# A minibinder on a GAF domain, one replacement after another

The starting design was a 93-residue minibinder modelled against a GAF domain-containing protein from Bacillales. Its first strand paired with the backbone of a target loop, its second helix offered hydrogen bonds to target arginines, and its third helix rested on a largely hydrophobic helical patch. Every structure and binding outcome here was predicted, and none was measured.

Target sequence: MEGQEKFNYQEEIERFRKHFQFDFIGVALIQSANGETKWRFVSGNQSNRYKRIVLQTGKGVIGLVLKTGRPVIVEDVEQMIGKTNLYKYPLIIAEKLQSFGVIPLYKYNRVKGVLLVGYRSELLTSAVFTEFQRQVGPVFGEFYNKEMVESDGDK

Starting binder: MENLNLKTLTDIRLKDDGKIYEGTILKDKDTGEIYAGVKNLTDPSKPRVVVKLKDLLKYEESENENKEKIKIVYHLMFGDDLEYLKKVMKMVQ

A model of the two together, with the target as the first chain:
Amino acid sequence: MEGQEKFNYQEEIERFRKHFQFDFIGVALIQSANGETKWRFVSGNQSNRYKRIVLQTGKGVIGLVLKTGRPVIVEDVEQMIGKTNLYKYPLIIAEKLQSFGVIPLYKYNRVKGVLLVGYRSELLTSAVFTEFQRQVGPVFGEFYNKEMVESDGDK
Amino acid sequence: MENLNLKTLTDIRLKDDGKIYEGTILKDKDTGEIYAGVKNLTDPSKPRVVVKLKDLLKYEESENENKEKIKIVYHLMFGDDLEYLKKVMKMVQ
């Protein structure tokens, strides 16, 4: 078996987090072994709650991206989700995000996961989110043709 | 839970120690009382555990049976994180 180059999700999300000054960035992936969608790589997290969350396709903003393959931006969590609905979003609460955007990650013609970015004290504008998508697409769009070894420290 | 007119406010899926759980937050439509519950989805034979959300704040004052249920829900849904619990409580009021 010829060498498997591991795509380094952690290194790339840390690079994008610094470049765009996101407070939080995370990658959730569908596990091939059991079909569960879980957060596998994060940067800027203030808690370990992401480890307990199992994402459900079609549920909430993030689940809708998993289902439709269409990016979603929540420029202002309080305006667009509202305080009375925020309890439905455990990661957003745990990370104290005021804004966030979610893009799909693909393998073959299927959504493999999502990438979420967010700010704790400022709005995520359409301009910033569009620019992020343009820069991240080539980096993450190529992972389909490389074997990925799941590198996780979860025990 | 006689005569409770419960509205599901949210359900989330959680993983802990290799097992999958459904966590729910419910509101009594008549009294406004908020409940939290967990169901083991990996072993459906185990009953749902349900407690009043506010009882999670006063764990040591609870009856023995309530203490065990409170411990289970606090750990599984809230990760033993008091700050997170308090945030959720403010949101559902």

Each design was made from, and compared with, the best one so far, called the reference. All replacements were in the binder.

## Helix 3 and the loop before it

M91Q replaced a helix 3 methionine that lay against target L86, Y87 and I93. It was expected to lower affinity. The glutamine touched target I81 and L86 but left Y87 and I93, suggesting that a polar amide suited this greasy patch less well.

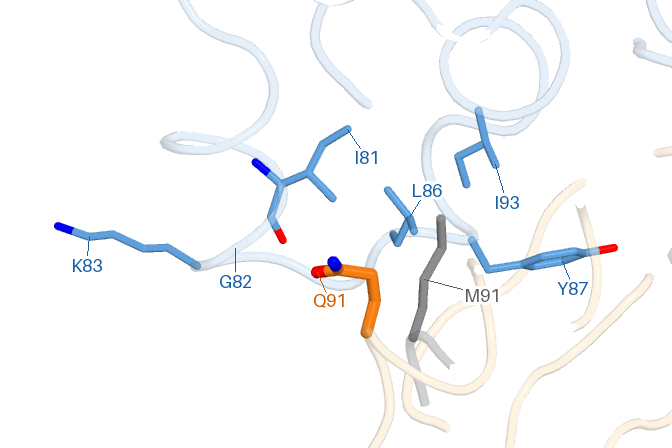
M91Q is shown near target I81, L86, Y87 and I93, with the old side chain gray, the new one orange and target residues blue. The close-ups each come from a single predicted structure, whose polar contacts are dashed; the text follows the consensus of the predictions, so the two can differ.

G79Q added a side chain to a loop glycine that grazed target R49 and R52. Predicted affinity was severely compromised. No reliable pose emerged; perhaps the loop needed a backbone shape that glycine adopts more easily.

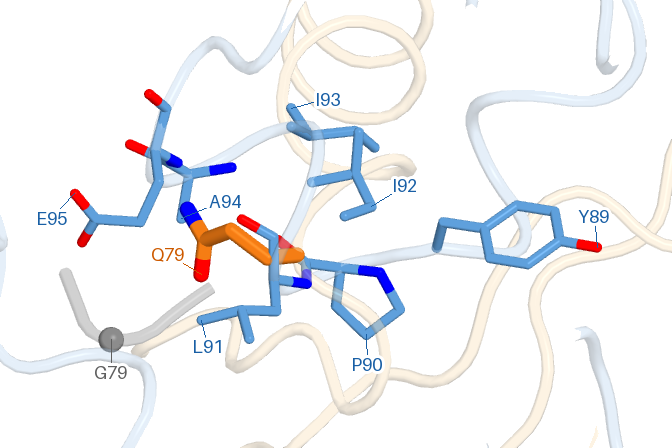
G79Q is laid onto the earlier pose, with target Y89 through E95.

E83L removed a helix 3 glutamate at the fringe of target K96. This was likely a large setback. The binder could not be placed with confidence, which so marginal a contact did not explain.

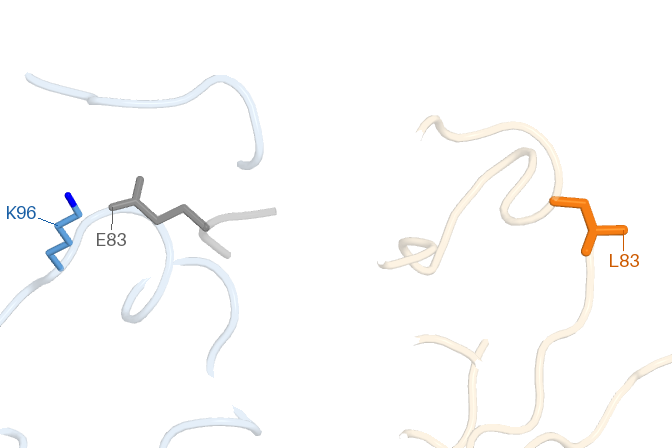
E83L is laid onto the earlier pose, beside target K96.

K87G removed a lysine that leaned on target I93, close to the like charge of target K96. Prediction placed it below the reference. Glycine made no lasting target contact and may have loosened helix 3, outweighing any relief from repulsion.

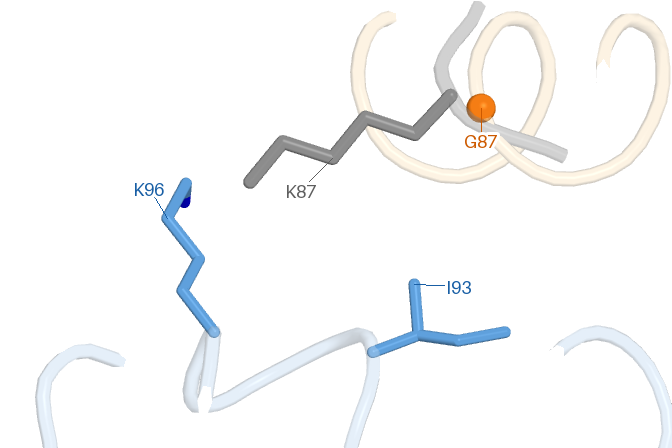
K87G is shown with target I93 and K96.

## Strand 1 and the neighboring helices

L9A shortened a strand 1 leucine that met target Y87 through packing and a backbone hydrogen bond. The variant was predicted to be the weaker binder. Alanine only brushed that ring, and binder D11 lost its backbone bond to target K59, so leucine may have helped seat the strand.

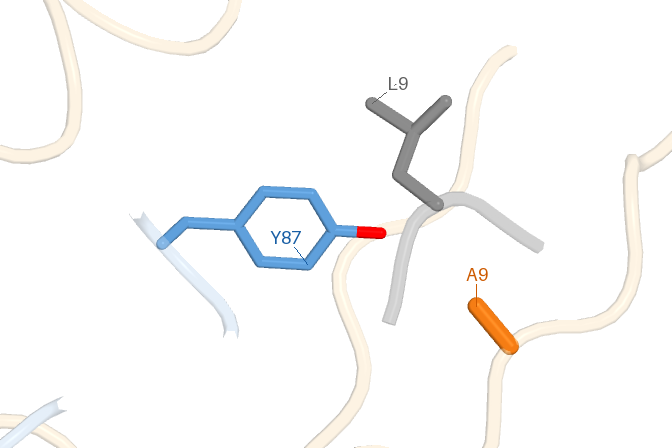
L9A is shown at target Y87, with the old binder laid onto the new pose.

Y84W enlarged a helix 3 tyrosine nestled among target R49, P90, I93 and A94. It was expected to lower affinity sharply. There was no trustworthy pose to inspect, though the larger ring may have been harder to accommodate.

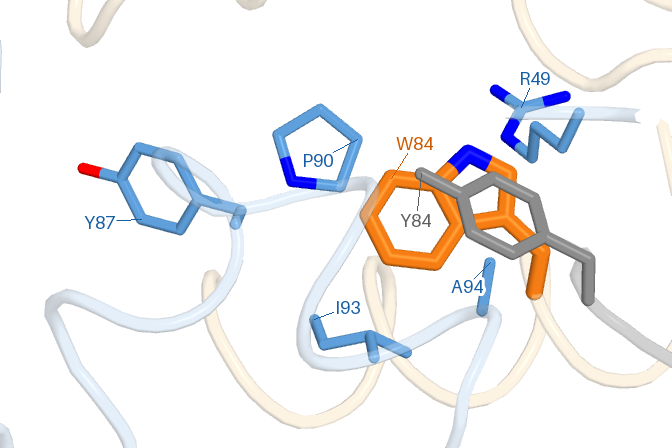
Y84W is shown among target R49, Y87, P90, I93 and A94.

R13S replaced an arginine that paired backbones with target V54 and lay across V54 and Q56. Modelled affinity was badly compromised, and the pose became uncertain. Serine can make the same backbone bond, so the long side chain probably mattered.

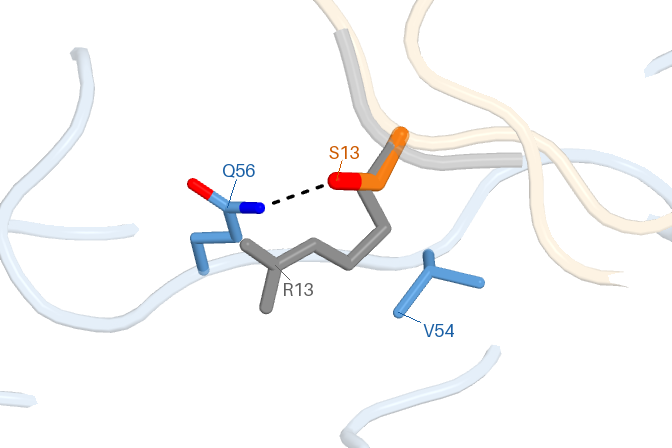
R13S is shown with target V54 and Q56.

L9K and K87V together changed the leucine on target Y87 and the lysine on target I93. The pair was likely a major setback, and no dependable pose resulted. Either burying a charge or putting a poor helix former in helix 3 could have been responsible.

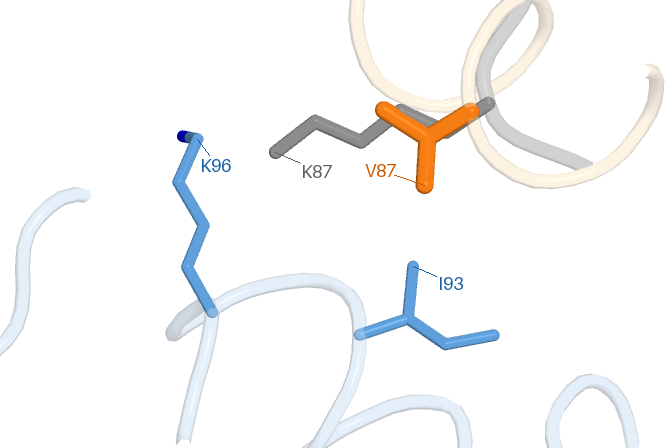
K87V is shown with target I93 and K96.

T10A and D11S changed a threonine touching target Y87 and K88 and an aspartate salt-bridged to target K59. The computed result fell below the reference. Alanine kept the packing, while serine kept a backbone bond to target K59 without the salt bridge. That loss may have contributed, but neither replacement was tested alone.

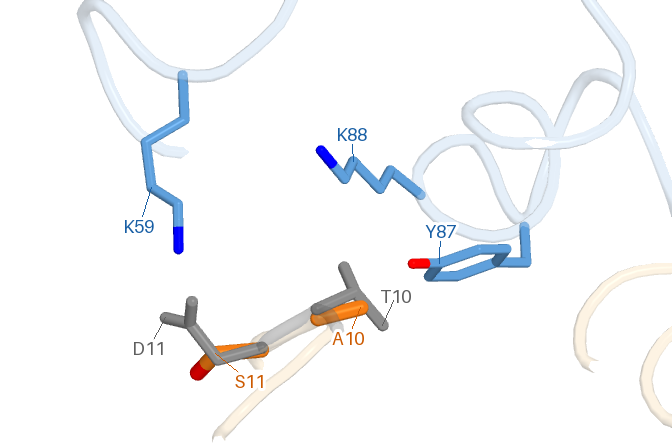
T10A and D11S are shown with target K59, Y87 and K88.

K15E and F78L came next. Binder K15 had formed a salt bridge with target E36, touched K38 and paired backbones with R52, while binder F78 had a backbone bond to target R49. The variant was predicted to bind far more weakly and had no convincing pose. Repulsion from target E36 was a plausible cause, as was losing the phenylalanine ring.

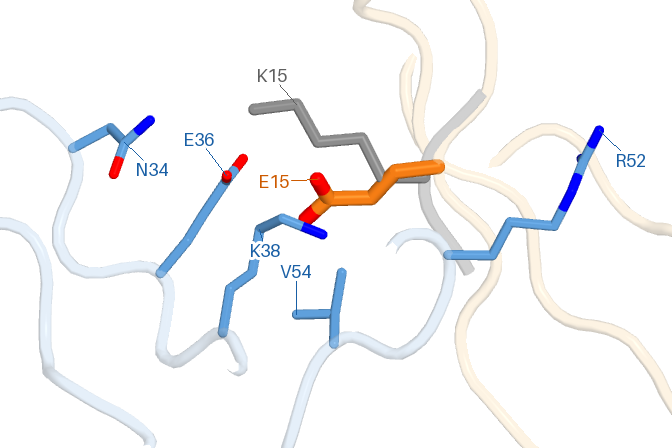
K15E is laid onto the earlier pose, near target E36, K38 and R52.

K15S alone replaced that same lysine, between target E36 and K38, with a small neutral residue. It was expected to raise affinity, and this design became the reference. Serine retained the backbone pairing with target R52 and hydrogen-bonded to K38, while binder I20 gained contact with target E36. A hydroxyl probably made a better neighbor for the target lysine than another positive charge.

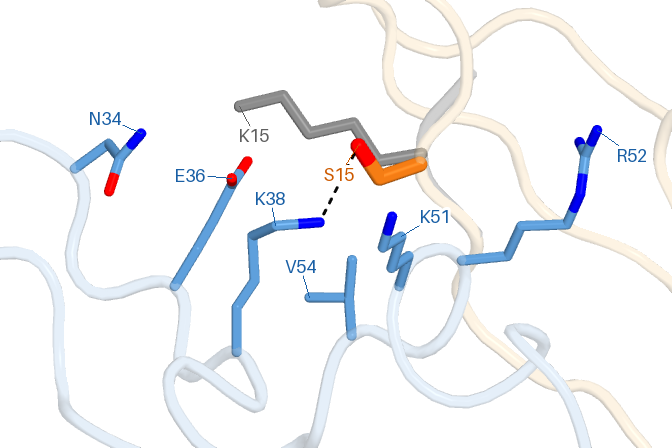
K15S is shown near target E36, K38 and R52.

## Around target Y87

T10A and K87E altered the threonine on target Y87 and the lysine near target I93 and K96. Predicted affinity was essentially unaltered, and neither was kept. Alanine touched target Y87 and K88, whereas glutamate scarcely reached I93 and formed no salt bridge. Neither original side chain seemed essential, although opposing effects could have cancelled.

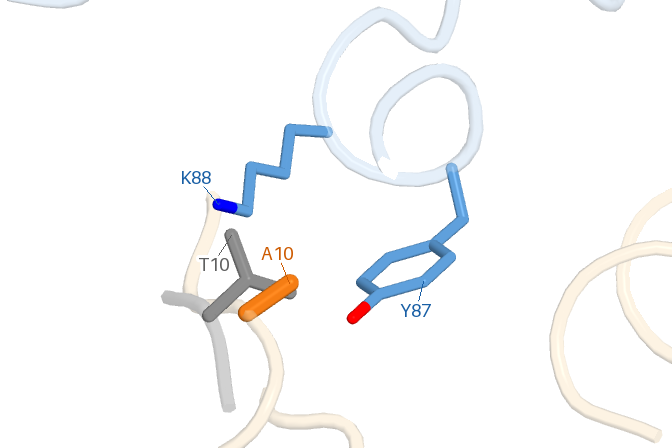
T10A is shown with target Y87 and K88.

V92L lengthened a helix 3 valine resting on target Y87. It was likely an improvement and was carried forward. Leucine met the same ring, perhaps with a better fit or a steadier helix; the contacts alone did not explain the gain. A salt bridge that the previous reference made between binder E83 and target K96 disappeared.

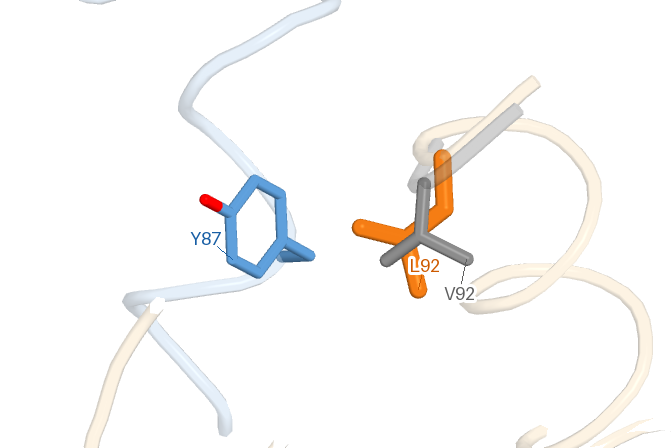
V92L is shown against target Y87.

D11S and I12Y replaced the aspartate paired with target K59 and an isoleucine touching target P90. Prediction placed the design above the reference, and both replacements were kept. Serine hydrogen-bonded to target K59 through backbone and side chain. Tyrosine lay against target K88 and P90 and bonded to the backbone of Y87. A ring with a polar tip plausibly suited this mixed surface, but the credit belonged to the pair.

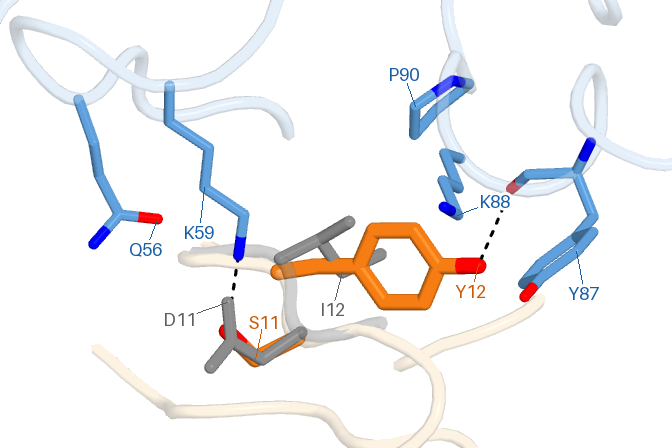
D11S and I12Y are shown with target K59, Y87, K88 and P90.

## Around target R49 and R52

L76M and M77V changed two helix 2 residues, the first skimming target R52 and the second bonded through its backbone to target R49. The variant was predicted to bind about equally well and was not kept. Binder M76 gained a backbone bond to target R52 as V77 lost the one to target R49, possibly an even trade.

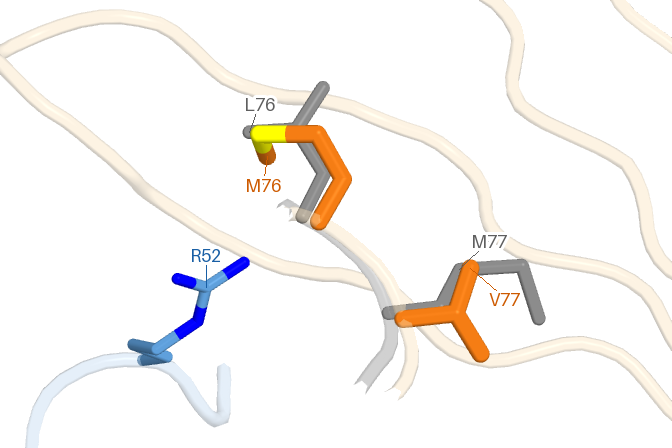
L76M and M77V are shown with target R52.

D16E lengthened the strand 1 aspartate that formed a salt bridge with target R52. It was expected to leave affinity intact, and the reference stayed. Glutamate preserved the bridge, suggesting that either acid could reach.

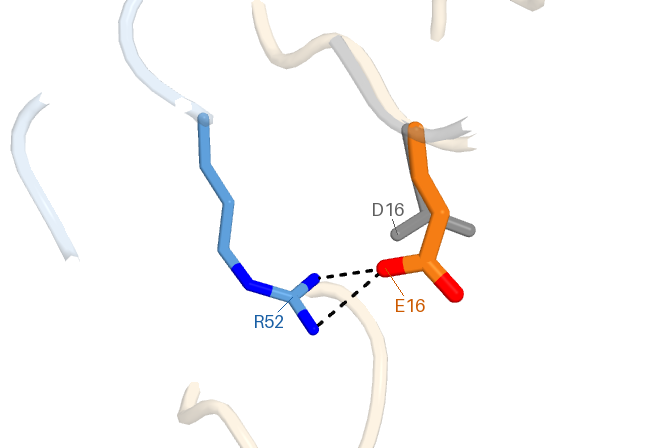
D16E is shown with target R52.

F78K replaced the helix 2 phenylalanine whose backbone bonded to target R49. Computed affinity was heavily compromised. Lysine held no steady target contact, and binder Y12 lost its hold on target Y87, K88 and P90. The phenylalanine may therefore have supported the shape of the binding face, consistent with the earlier design containing F78L.

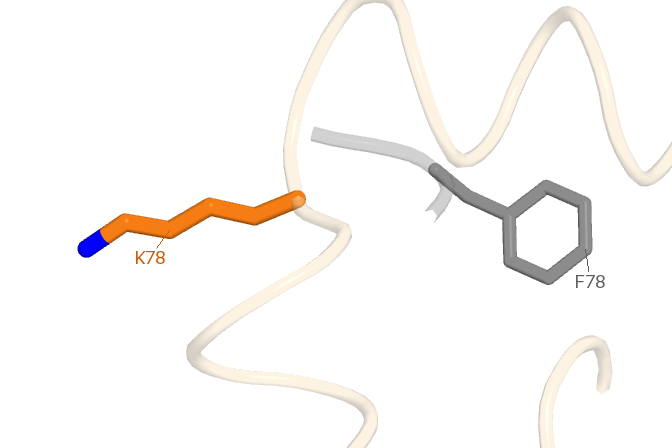
F78K is shown with the old binder laid onto the new pose and no target residue close enough to draw.

T10Y and Y84W enlarged the threonine on target Y87 and the tyrosine on target R49, I93 and A94. Together they were likely a setback. Binder Y10 reached target K59, Y87 and K88, and tryptophan found a pose this time, adding target P90. However, binder Y12, M77 and K87 each lost a contact, so the added bulk may have disturbed the surrounding fit.

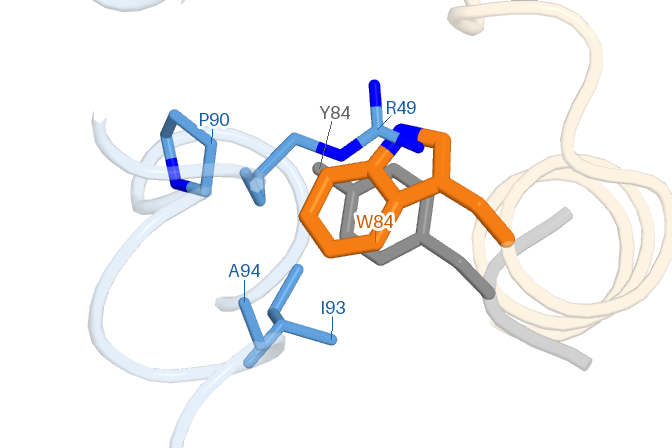
Y84W is shown with target R49, P90, I93 and A94.

## The whole interface

The best design combined D11S, I12Y, K15S and V92L. It was predicted to be far better than the start, with a confidently modelled interface.

Final binder: MENLNLKTLTSYRLSDDGKIYEGTILKDKDTGEIYAGVKNLTDPSKPRVVVKLKDLLKYEESENENKEKIKIVYHLMFGDDLEYLKKVMKMLQ

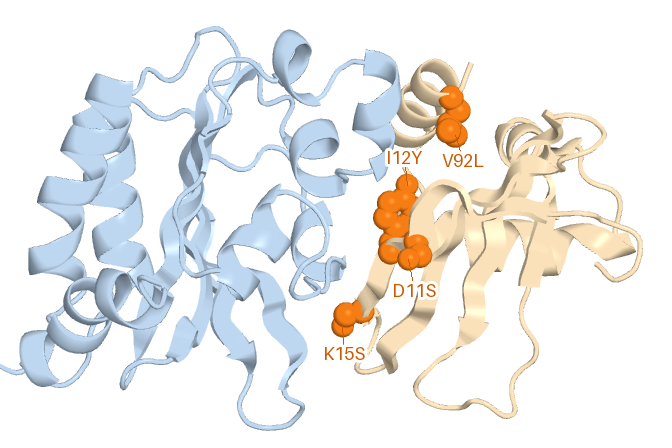
The final complex is shown with the target pale blue, the binder pale orange and side chains that differ from the start as orange spheres.

Along binder strand 1, the predictions favored backbone pairing with target R52 and V54, supported by leucine at 9 and arginine at 13. They preferred a small hydroxyl at 15 for target K38, and serine at 11 together with tyrosine at 12 for target K59, Y87, K88 and P90. Either acid at 16 served target R52.

On binder helix 3, they favored tyrosine at 84 and hydrophobic side chains at 91 and 92, covering target L86, Y87, I93 and A94. Binder F78 and G79 were best left in place near target R49. The predictions argued against trimming binder positions 9 or 13, and against leucine at 83, tryptophan at 84, glycine at 87 or a polar amide at 91.